Editing a nanobody against a DUF3310 domain-containing protein

The target is a DUF3310 domain-containing protein, possibly a single domain of it.

Target sequence: MTEEKINHPAHYNQLPHEVIEIVADRDFCSGNVVKYLMRAPYKGNAVDDLKKARWYLIWLLEHNYPIGSRDLYHKEYRMTCENANAISGPGAGEISKAIKLFVSGYGEEALAAIDKAIDEQESEK

Starting nanobody, numbered sequentially rather than by an antibody scheme: QVQLQESGGGLVQPGGSLRLSCAASGSISSFFSMGWYRQPPGKQREWVATIVRRGGIMYADSVKGRFAISRDNAKNTVYLQMNDLKPEDTAVYYCNASGRYLGSWGQGTQVTVSS

The predicted pose of the binder on its target:
């Protein structure tokens, strides 16, 4: 199970593309934004993962680091959007939107979508 | 710690207009986004509009073309101009601001659209 969990984490099996294929060439912070957004719908407490993605996105915004997909990663952009479109479950609409905004370079708008997703999930309680 | 206070709510006829204001106790330029949510009677709070620090604006589909969000950084105030109001716009409207930490909420202002 350890090798399978590393290469094919069970909570990612419902997406068209493995998250590592999408984030492998991203910097640490931007890769974690995408990773935690894609992981959040498939964990027992999505809010924890949304807050982790939020933390990395705030770091990028505060330090004026590049947001979005780079030209050399056109395949990554497509795979990211395909995964975003496949997200289902509570909060899926705002999480999908956050991923698409992020990879399109709209970091502040992506943050707003993450915060909407958090509010929606906390309000359902 | 920035505090938010909404104003401008009230009773209005269908097709009418209201302008909501959200005054902050400090600088709003330190937030990455500010926006409006609303809570209709007996329903969950729902997103209405957002303006991000760099000027990007987003609206819920149900209010596009009728509502306009804006801000005045010098007055530390965000506005929601609501036109062509409908009974389904009846709700308590909340201002929200998000920055480094999860955002501050105002106490709300009641908007009632009554025929």
């Amino acid at each position: 199970m350890t090798e399978e969990k590393i290469n094919h984490p069970a909570h990612y099996n419902q997406l068209p593309h493995e998250v590592i294929e999408i984030v492998a060439d991203r910097d640490f912070c931007s890769g974690n934004v995408v990773k935690y957004l894609m992981r959040a719908p498939y964990k027992g407490n999505a809010v924890d993962d949304l807050k982790k993605a939020r933390w990395y996105l705030i770091w990028l915004l505060e330090h004026n680091y590049p947001i979005g997909s780079r030209d050399l990663y056109h395949k990554e952009y497509r795979m990211t959007c395909e995964n975003a479109n496949a997200i289902s479950g509570p909060g899926a609409g705002e999480i999908s939107k956050a991923i698409k905004l992020f990879v399109s370079g709209y970091g502040e708008e992506a943050l707003a979508a993450i915060d909407k997703a958090i509010d929606e999930q906390e309000s359902e309680k | 710690q920035v505090q938010l206070q909404e104003s401008g709510g009230g009773l209005v006829q269908p097709g009418g207009s209201l302008r909501l204001s959200c005054a902050a106790s400090g600088s709003i330029s330190s937030f990455f986004s500010m926006g409006w949510y609303r809570q209709p009677p007996g329903k969950q709070r729902e997103w209405v509009a957002t303006i991000v620090r760099r000027g990007g604006i987003m609206y819920a589909d149900s209010v596009k073309g009728r509502f306009a969000i804006s801000r005045d950084n010098a007055k530390n105030t965000v506005y929601l101009q609501m036109n062509d109001l409908k009974p389904e716009d009846t709700a308590v409207y909340y201002c929200n601001a998000s920055g480094r930490y999860l955002g501050s909420w105002g106490q709300g202002t009641q908007v009632t659209v009554s025929s």

Every structure and outcome here comes from computation, and none has been measured in an experiment.

Problem 1. The starting design is the incumbent, the best so far. Its CDR3 residue Arg100 forms a salt bridge with target Glu62 and a backbone hydrogen bond to target Arg54. What does R100S do?

Solution. It gives a much poorer predicted binder and is dropped. The nanobody can no longer be placed on the target with confidence. Serine is short and uncharged, so the missing salt bridge is a likely cause.

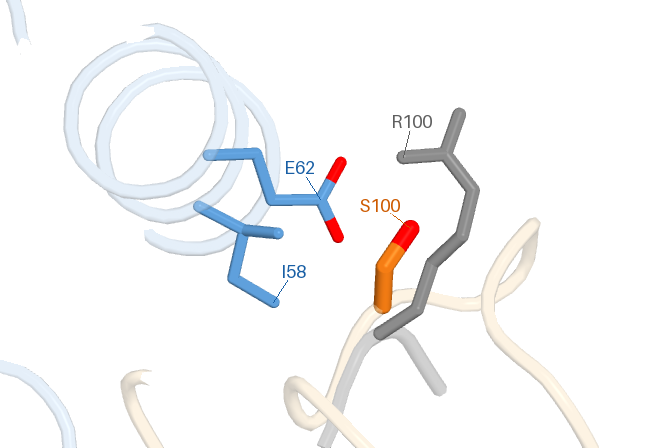
R100S beside target Ile58 and Glu62, with the old side chain gray, the new one orange and target residues blue. In every panel, a dashed line is a polar contact in that particular model; the text counts only contacts that most of the models share.

Problem 2. Binder Met58, in CDR2, rests against target Glu109. How does M58L compare?

Solution. Predicted binding is about the same, and the incumbent stays. Leucine only grazes target Glu109, which suggests that close packing at this spot contributes little.

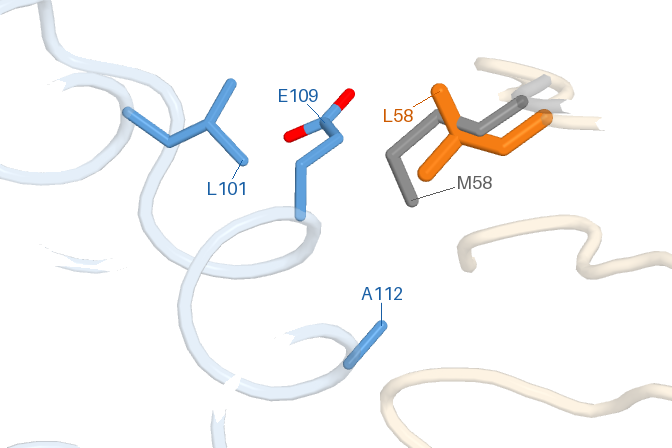
M58L with target Leu101, Glu109 and Ala112.

Problem 3. In the binder's CDR3, Leu102 lies against target Lys51, Arg54 and Ile118. What follows from L102G?

Solution. The variant is a poorer predicted binder and is set aside. Glycine keeps just a faint contact with target Arg54. Leucine probably serves to cover the nonpolar surface offered by the isoleucine and the long stems of the two basic residues.

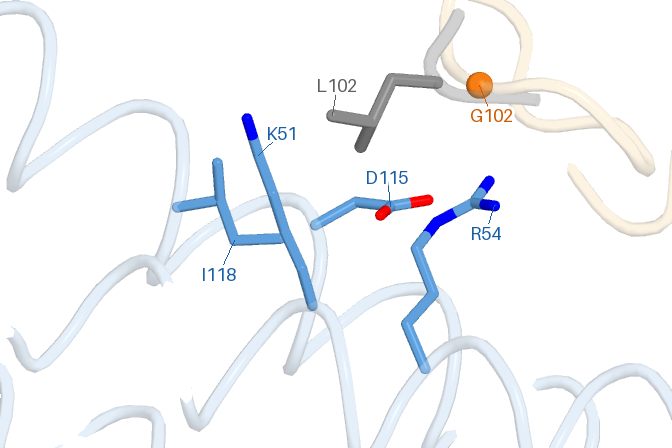
L102G with target Lys51, Arg54, Asp115 and Ile118.

Problem 4. Binder Gly56, in CDR2, hardly reaches target Glu109. How does G56S fare?

Solution. This is a better predicted binder and becomes the incumbent. Serine sits against target Glu109, and binder Arg54 gains a contact with target Tyr106. A small polar side chain plausibly suits the space beside the glutamate, and it may also steady the loop.

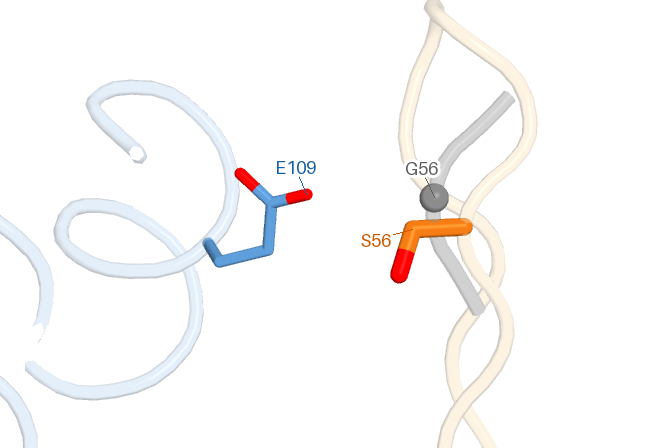
G56S with target Glu109.

Problem 5. The binder's CDR1 residue Phe32 contacts Ile58, Leu61, Glu62, Glu108 and Leu111 on the target's helices. What is the effect of F32L?

Solution. A poorer predicted binder results, so phenylalanine stays. Leucine still meets target Ile58, Leu61 and Leu111 but loses the glutamates, while binder Arg100 and Tyr101 lose their backbone hydrogen bonds to target Arg54. The broad ring seems to fill this patch more completely than a smaller hydrophobic group can.

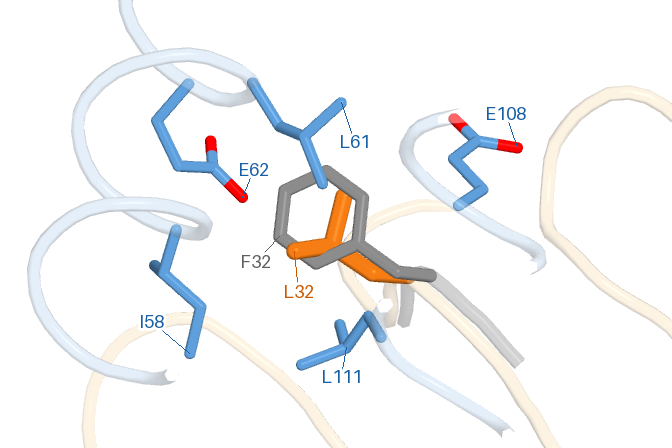
F32L with target Ile58, Leu61, Glu62, Glu108 and Leu111.

Problem 6. In the incumbent, Arg100 lies against target Glu62, forms a salt bridge with it, and has a backbone hydrogen bond to target Arg54. What happens with R100Q?

Solution. The design is a far poorer predicted binder and is discarded. No reliable binding arrangement emerges. Glutamine is polar and longer than serine, yet neither substitutes for arginine, which points to a need for its positive charge, its full reach or both.

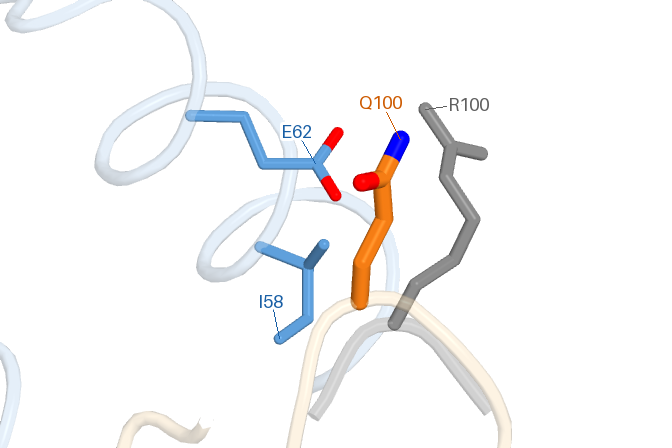
R100Q laid onto the earlier design's pose, with target Ile58 and Glu62.

Problem 7. Binder Ile57, in CDR2, has no consistent contact with the target. Where does I57L leave the design?

Solution. It is a comparable predicted binder, and the incumbent is unchanged. Leucine makes no lasting contact either, so exchanging these similar side chains probably leaves the interface undisturbed.

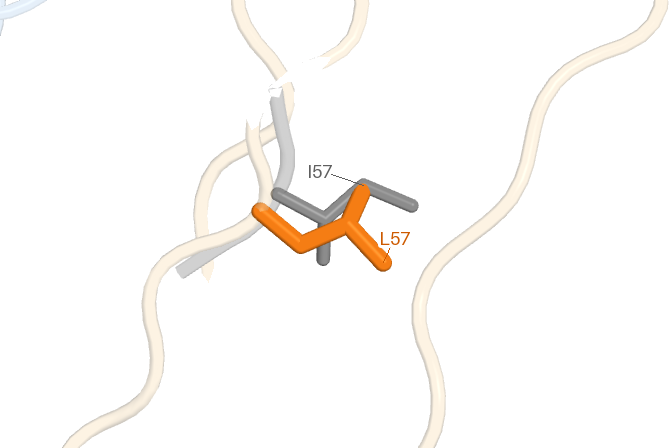
I57L, with no target residue near enough to draw.

Problem 8. This step returns to binder Phe32 and its patch of target Ile58, Leu61, Glu62, Glu108 and Leu111. What does F32A do?

Solution. Alanine makes a much poorer predicted binder, with no dependable placement on the target, and is not kept. The order of phenylalanine, then leucine, then alanine suggests that the interface relies on hydrophobic bulk here.

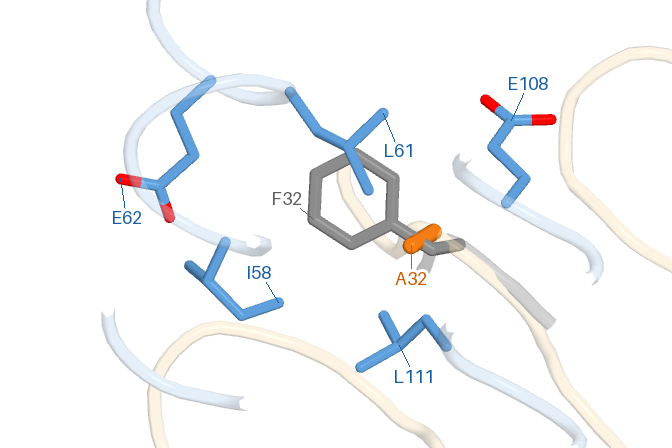
F32A with target Ile58, Leu61, Glu62, Glu108 and Leu111.

Problem 9. The binder's own Arg54, in CDR2, touches target Tyr106 and Glu108, with a backbone hydrogen bond to that glutamate and a salt bridge to target Glu109. How does R54K compare?

Solution. Predicted binding hardly moves, and arginine is retained. Lysine keeps the packing and backbone bond at target Glu108 but loses the tyrosine contact and the salt bridge. In this design, a positive charge near the glutamates may be enough.

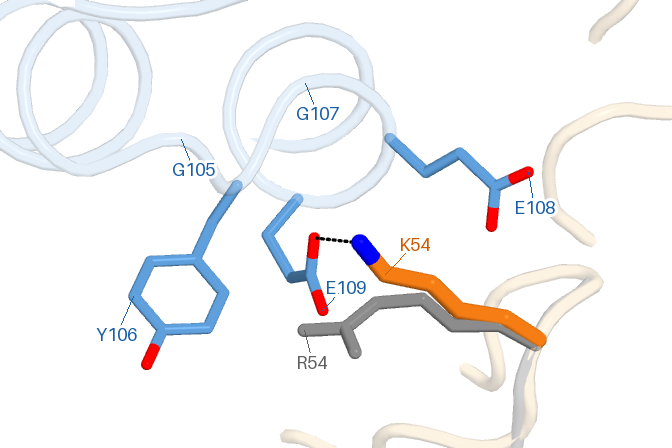
Binder edit R54K with target Gly105, Tyr106, Gly107, Glu108 and Glu109.

Problem 10. Binder Val52, in CDR2, sits against target Glu108 and Glu109. What comes of V52Y?

Solution. The result is a far poorer predicted binder, and valine stays. The modelled complex is too uncertain to show new contacts. Tyrosine is much larger than valine and probably crowds the place where CDR2 meets the target helix.

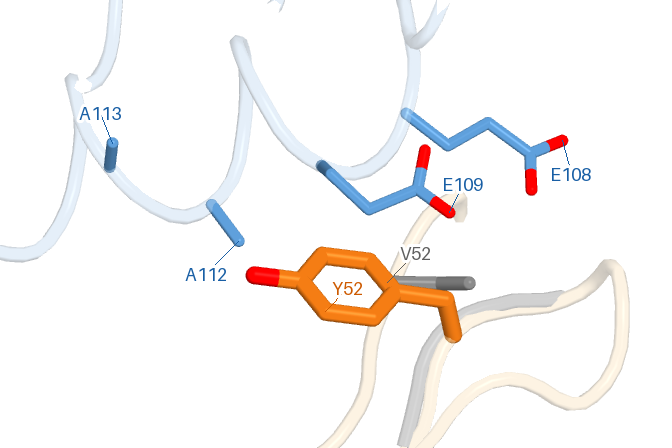
V52Y laid onto the earlier design's pose, with target Glu108, Glu109, Ala112 and Ala113.

Problem 11. V52F replaces the same binder valine, beside target Glu108 and Glu109, with a ring that has no hydroxyl. How does it compare with the incumbent?

Solution. It is a poorer predicted binder and is not adopted. Phenylalanine meets both glutamates and also target Ala112. However, binder Phe32 loses its packing with target Glu62, binder Arg53 its backbone bond to target Glu108, and binder Arg54 its contact with target Tyr106. A ring apparently fits only at the expense of other contacts, and tyrosine's hydroxyl may worsen the crowding.

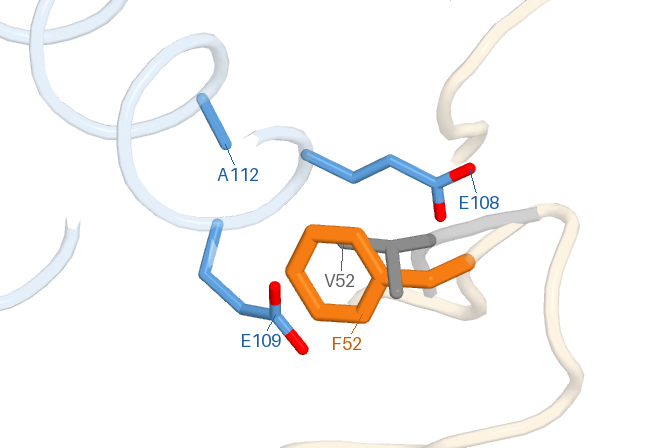
V52F with target Glu108, Glu109 and Ala112.

Problem 12. R100S is now made in the design carrying G56S, where binder Arg100 pairs with target Glu62 and has a backbone bond to target Arg54. What is the outcome in this setting?

Solution. Once again it is a much poorer predicted binder with no trustworthy placement, and the incumbent stands. The gain in CDR2 does not appear to make up for losing the CDR3 salt bridge.

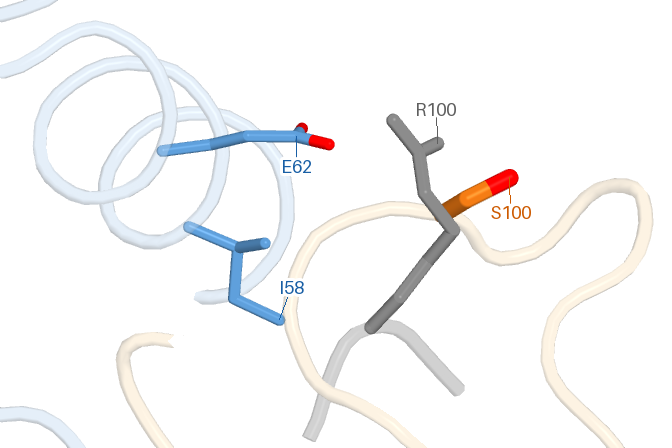
R100S with target Ile58 and Glu62.

Problem 13. Binder Tyr101, in CDR3, makes a backbone hydrogen bond to target Arg54. What does Y101M change?

Solution. The two designs are similar as predicted binders, so tyrosine remains. Methionine only brushes target Arg54, and binder Leu102 loses its contact with target Lys51. Neither that contact nor the hydrogen bond seems essential.

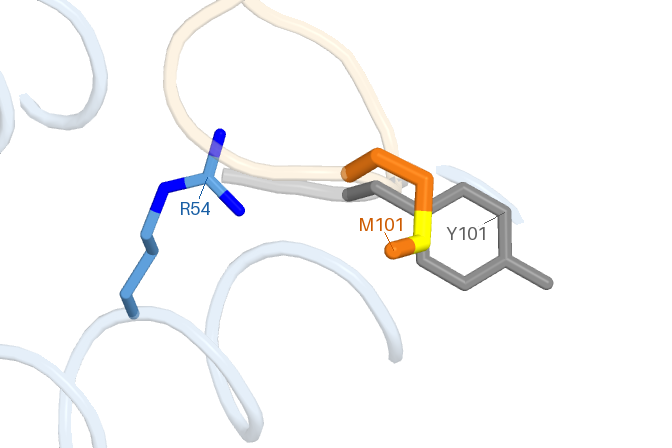
Y101M with target Arg54.

Problem 14. In CDR1, binder Ser33 makes glancing contact with target Ala112. How does S33G fare?

Solution. The edit yields a better predicted binder, making S33G/G56S the incumbent. Glycine has no stable target contact. Elsewhere, binder Gln44 gains a hydrogen bond to the backbone of target Glu120 and binder Ser98 meets target Leu111, while binder Tyr101 loses its backbone bond to target Arg54. The benefit is probably indirect, with the nanobody settling a little differently.

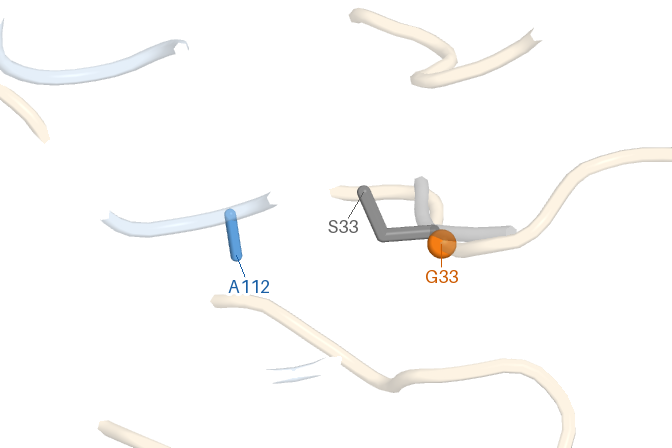
S33G with target Ala112.

Problem 15. Binder Val52 still lies against target Glu108 and Glu109. What happens with V52T?

Solution. Predicted binding is essentially level, and the edit is not carried forward. Threonine touches the same glutamates. It is branched like valine and similar in size, so together with the aromatic edits it suggests that size matters more than polarity here.

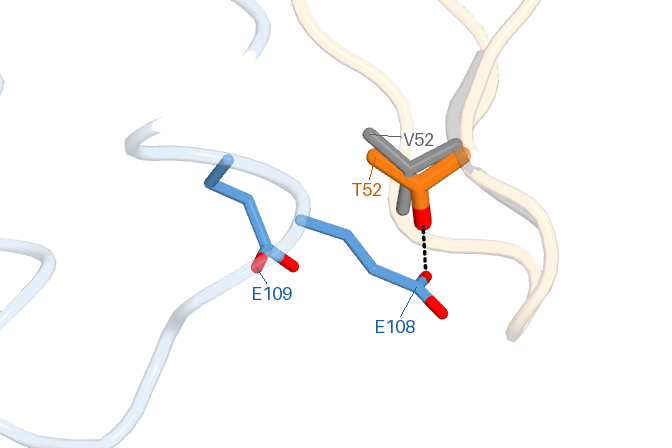
V52T with target Glu108 and Glu109.

Problem 16. The binder's CDR3 residue Gly99 has a backbone hydrogen bond to target Arg54. What is the effect of G99P?

Solution. Proline gives a far poorer predicted binder and is rejected. It keeps the bond and adds a contact with target Ile58, and binder Gln44 reaches target Glu124. Yet binder Leu102 loses its packing with target Lys51 and Arg54. Proline's rigid ring may prevent a loop shape that glycine allows, outweighing the added contacts.

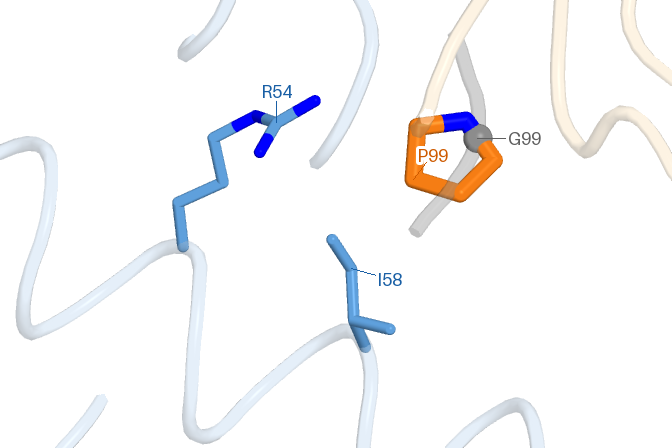
G99P with target Arg54 and Ile58.

Problem 17. In the S33G/G56S incumbent, binder Arg54 has a backbone hydrogen bond to target Glu108 and a salt bridge with target Glu109. What does R54K do here?

Solution. This time it is a much poorer predicted binder, so arginine stays. Lysine lies against target Glu108 and keeps the backbone bond without the salt bridge, just as in step 9. The contacts do not explain the different outcomes, but the pair shows that an edit tolerated in one design may be costly in a close relative.

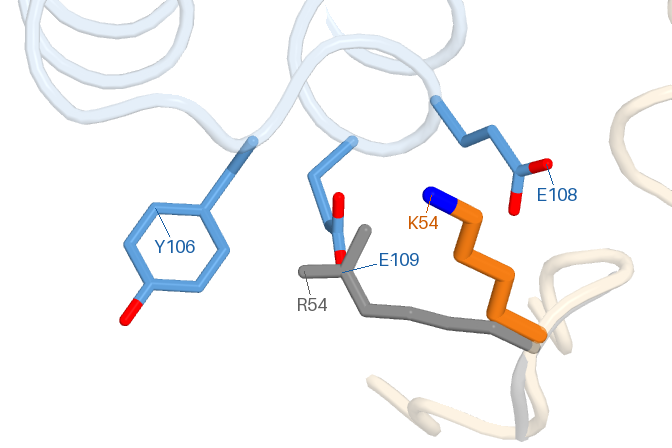
Binder edit R54K with target Tyr106, Glu108 and Glu109.

Problem 18. Binder Met58 continues to rest on target Glu109. How does M58Y compare?

Solution. A much poorer predicted binder results, and the incumbent holds. Tyrosine only skims target Tyr106 and Glu109, and binder Gln44 loses its bond to the backbone of target Glu120. Leucine also loosened the glutamate contact, without penalty, so the likelier cause is the bulky ring shifting how the nanobody sits.

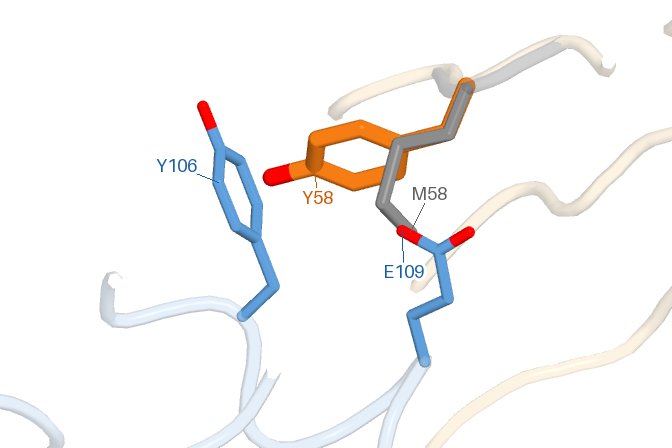
M58Y with target Tyr106 and Glu109, the old binder laid onto the new pose.

Problem 19. Binder Phe31, in CDR1, makes no persistent contact with the target. What follows from F31I?

Solution. The variant is a better predicted binder and takes over as the incumbent. Isoleucine has no persistent contact either, so the contacts leave the gain unexplained. An effect on the loop that carries binder Phe32 is one possibility.

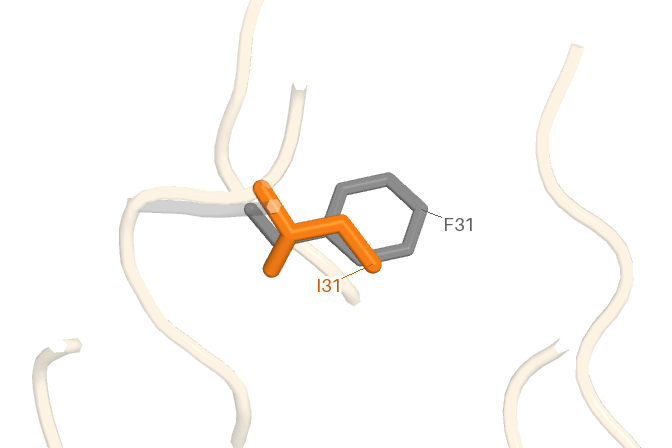
F31I, with no target residue close enough to be shown.

The best design overall is F31I/S33G/G56S, a far better predicted binder than the starting nanobody, with a confidently modelled interface.

Final sequence: QVQLQESGGGLVQPGGSLRLSCAASGSISSIFGMGWYRQPPGKQREWVATIVRRGSIMYADSVKGRFAISRDNAKNTVYLQMNDLKPEDTAVYYCNASGRYLGSWGQGTQVTVSS

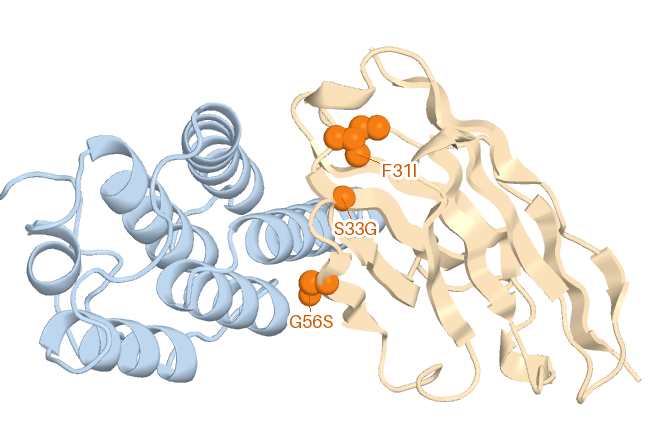
The whole final complex, with the target pale blue, the binder pale orange and the side chains changed by F31I/S33G/G56S as orange spheres.

For this target, the predictions favor a large hydrophobic side chain at binder position 32, where phenylalanine covers target Ile58, Leu61 and Leu111. In CDR3 they favor arginine at 100 to pair with target Glu62, glycine at 99, and leucine at 102 against target Lys51 and Arg54.

Opposite target Glu108 and Glu109, they favor a compact valine or threonine at binder position 52, arginine at 54, methionine or leucine at 58, and serine at 56, which hydrogen-bonds to target Glu109 in the final model. Binder Ile31 and Gly33 seem to help indirectly. Other modelled contacts go untested by edits: binder Tyr37, Arg45 and Trp105 with target Asp119, binder Trp47 with target Lys116, and binder Ser98 with target Asp115, among others.

The predictions argue against shrinking binder Phe32 or Leu102, replacing binder Arg100 with a neutral polar residue, placing aromatic rings at binder positions 52 or 58, and stiffening position 99 with proline. Even lysine in place of binder Arg54 carries a risk that depends on the rest of the design.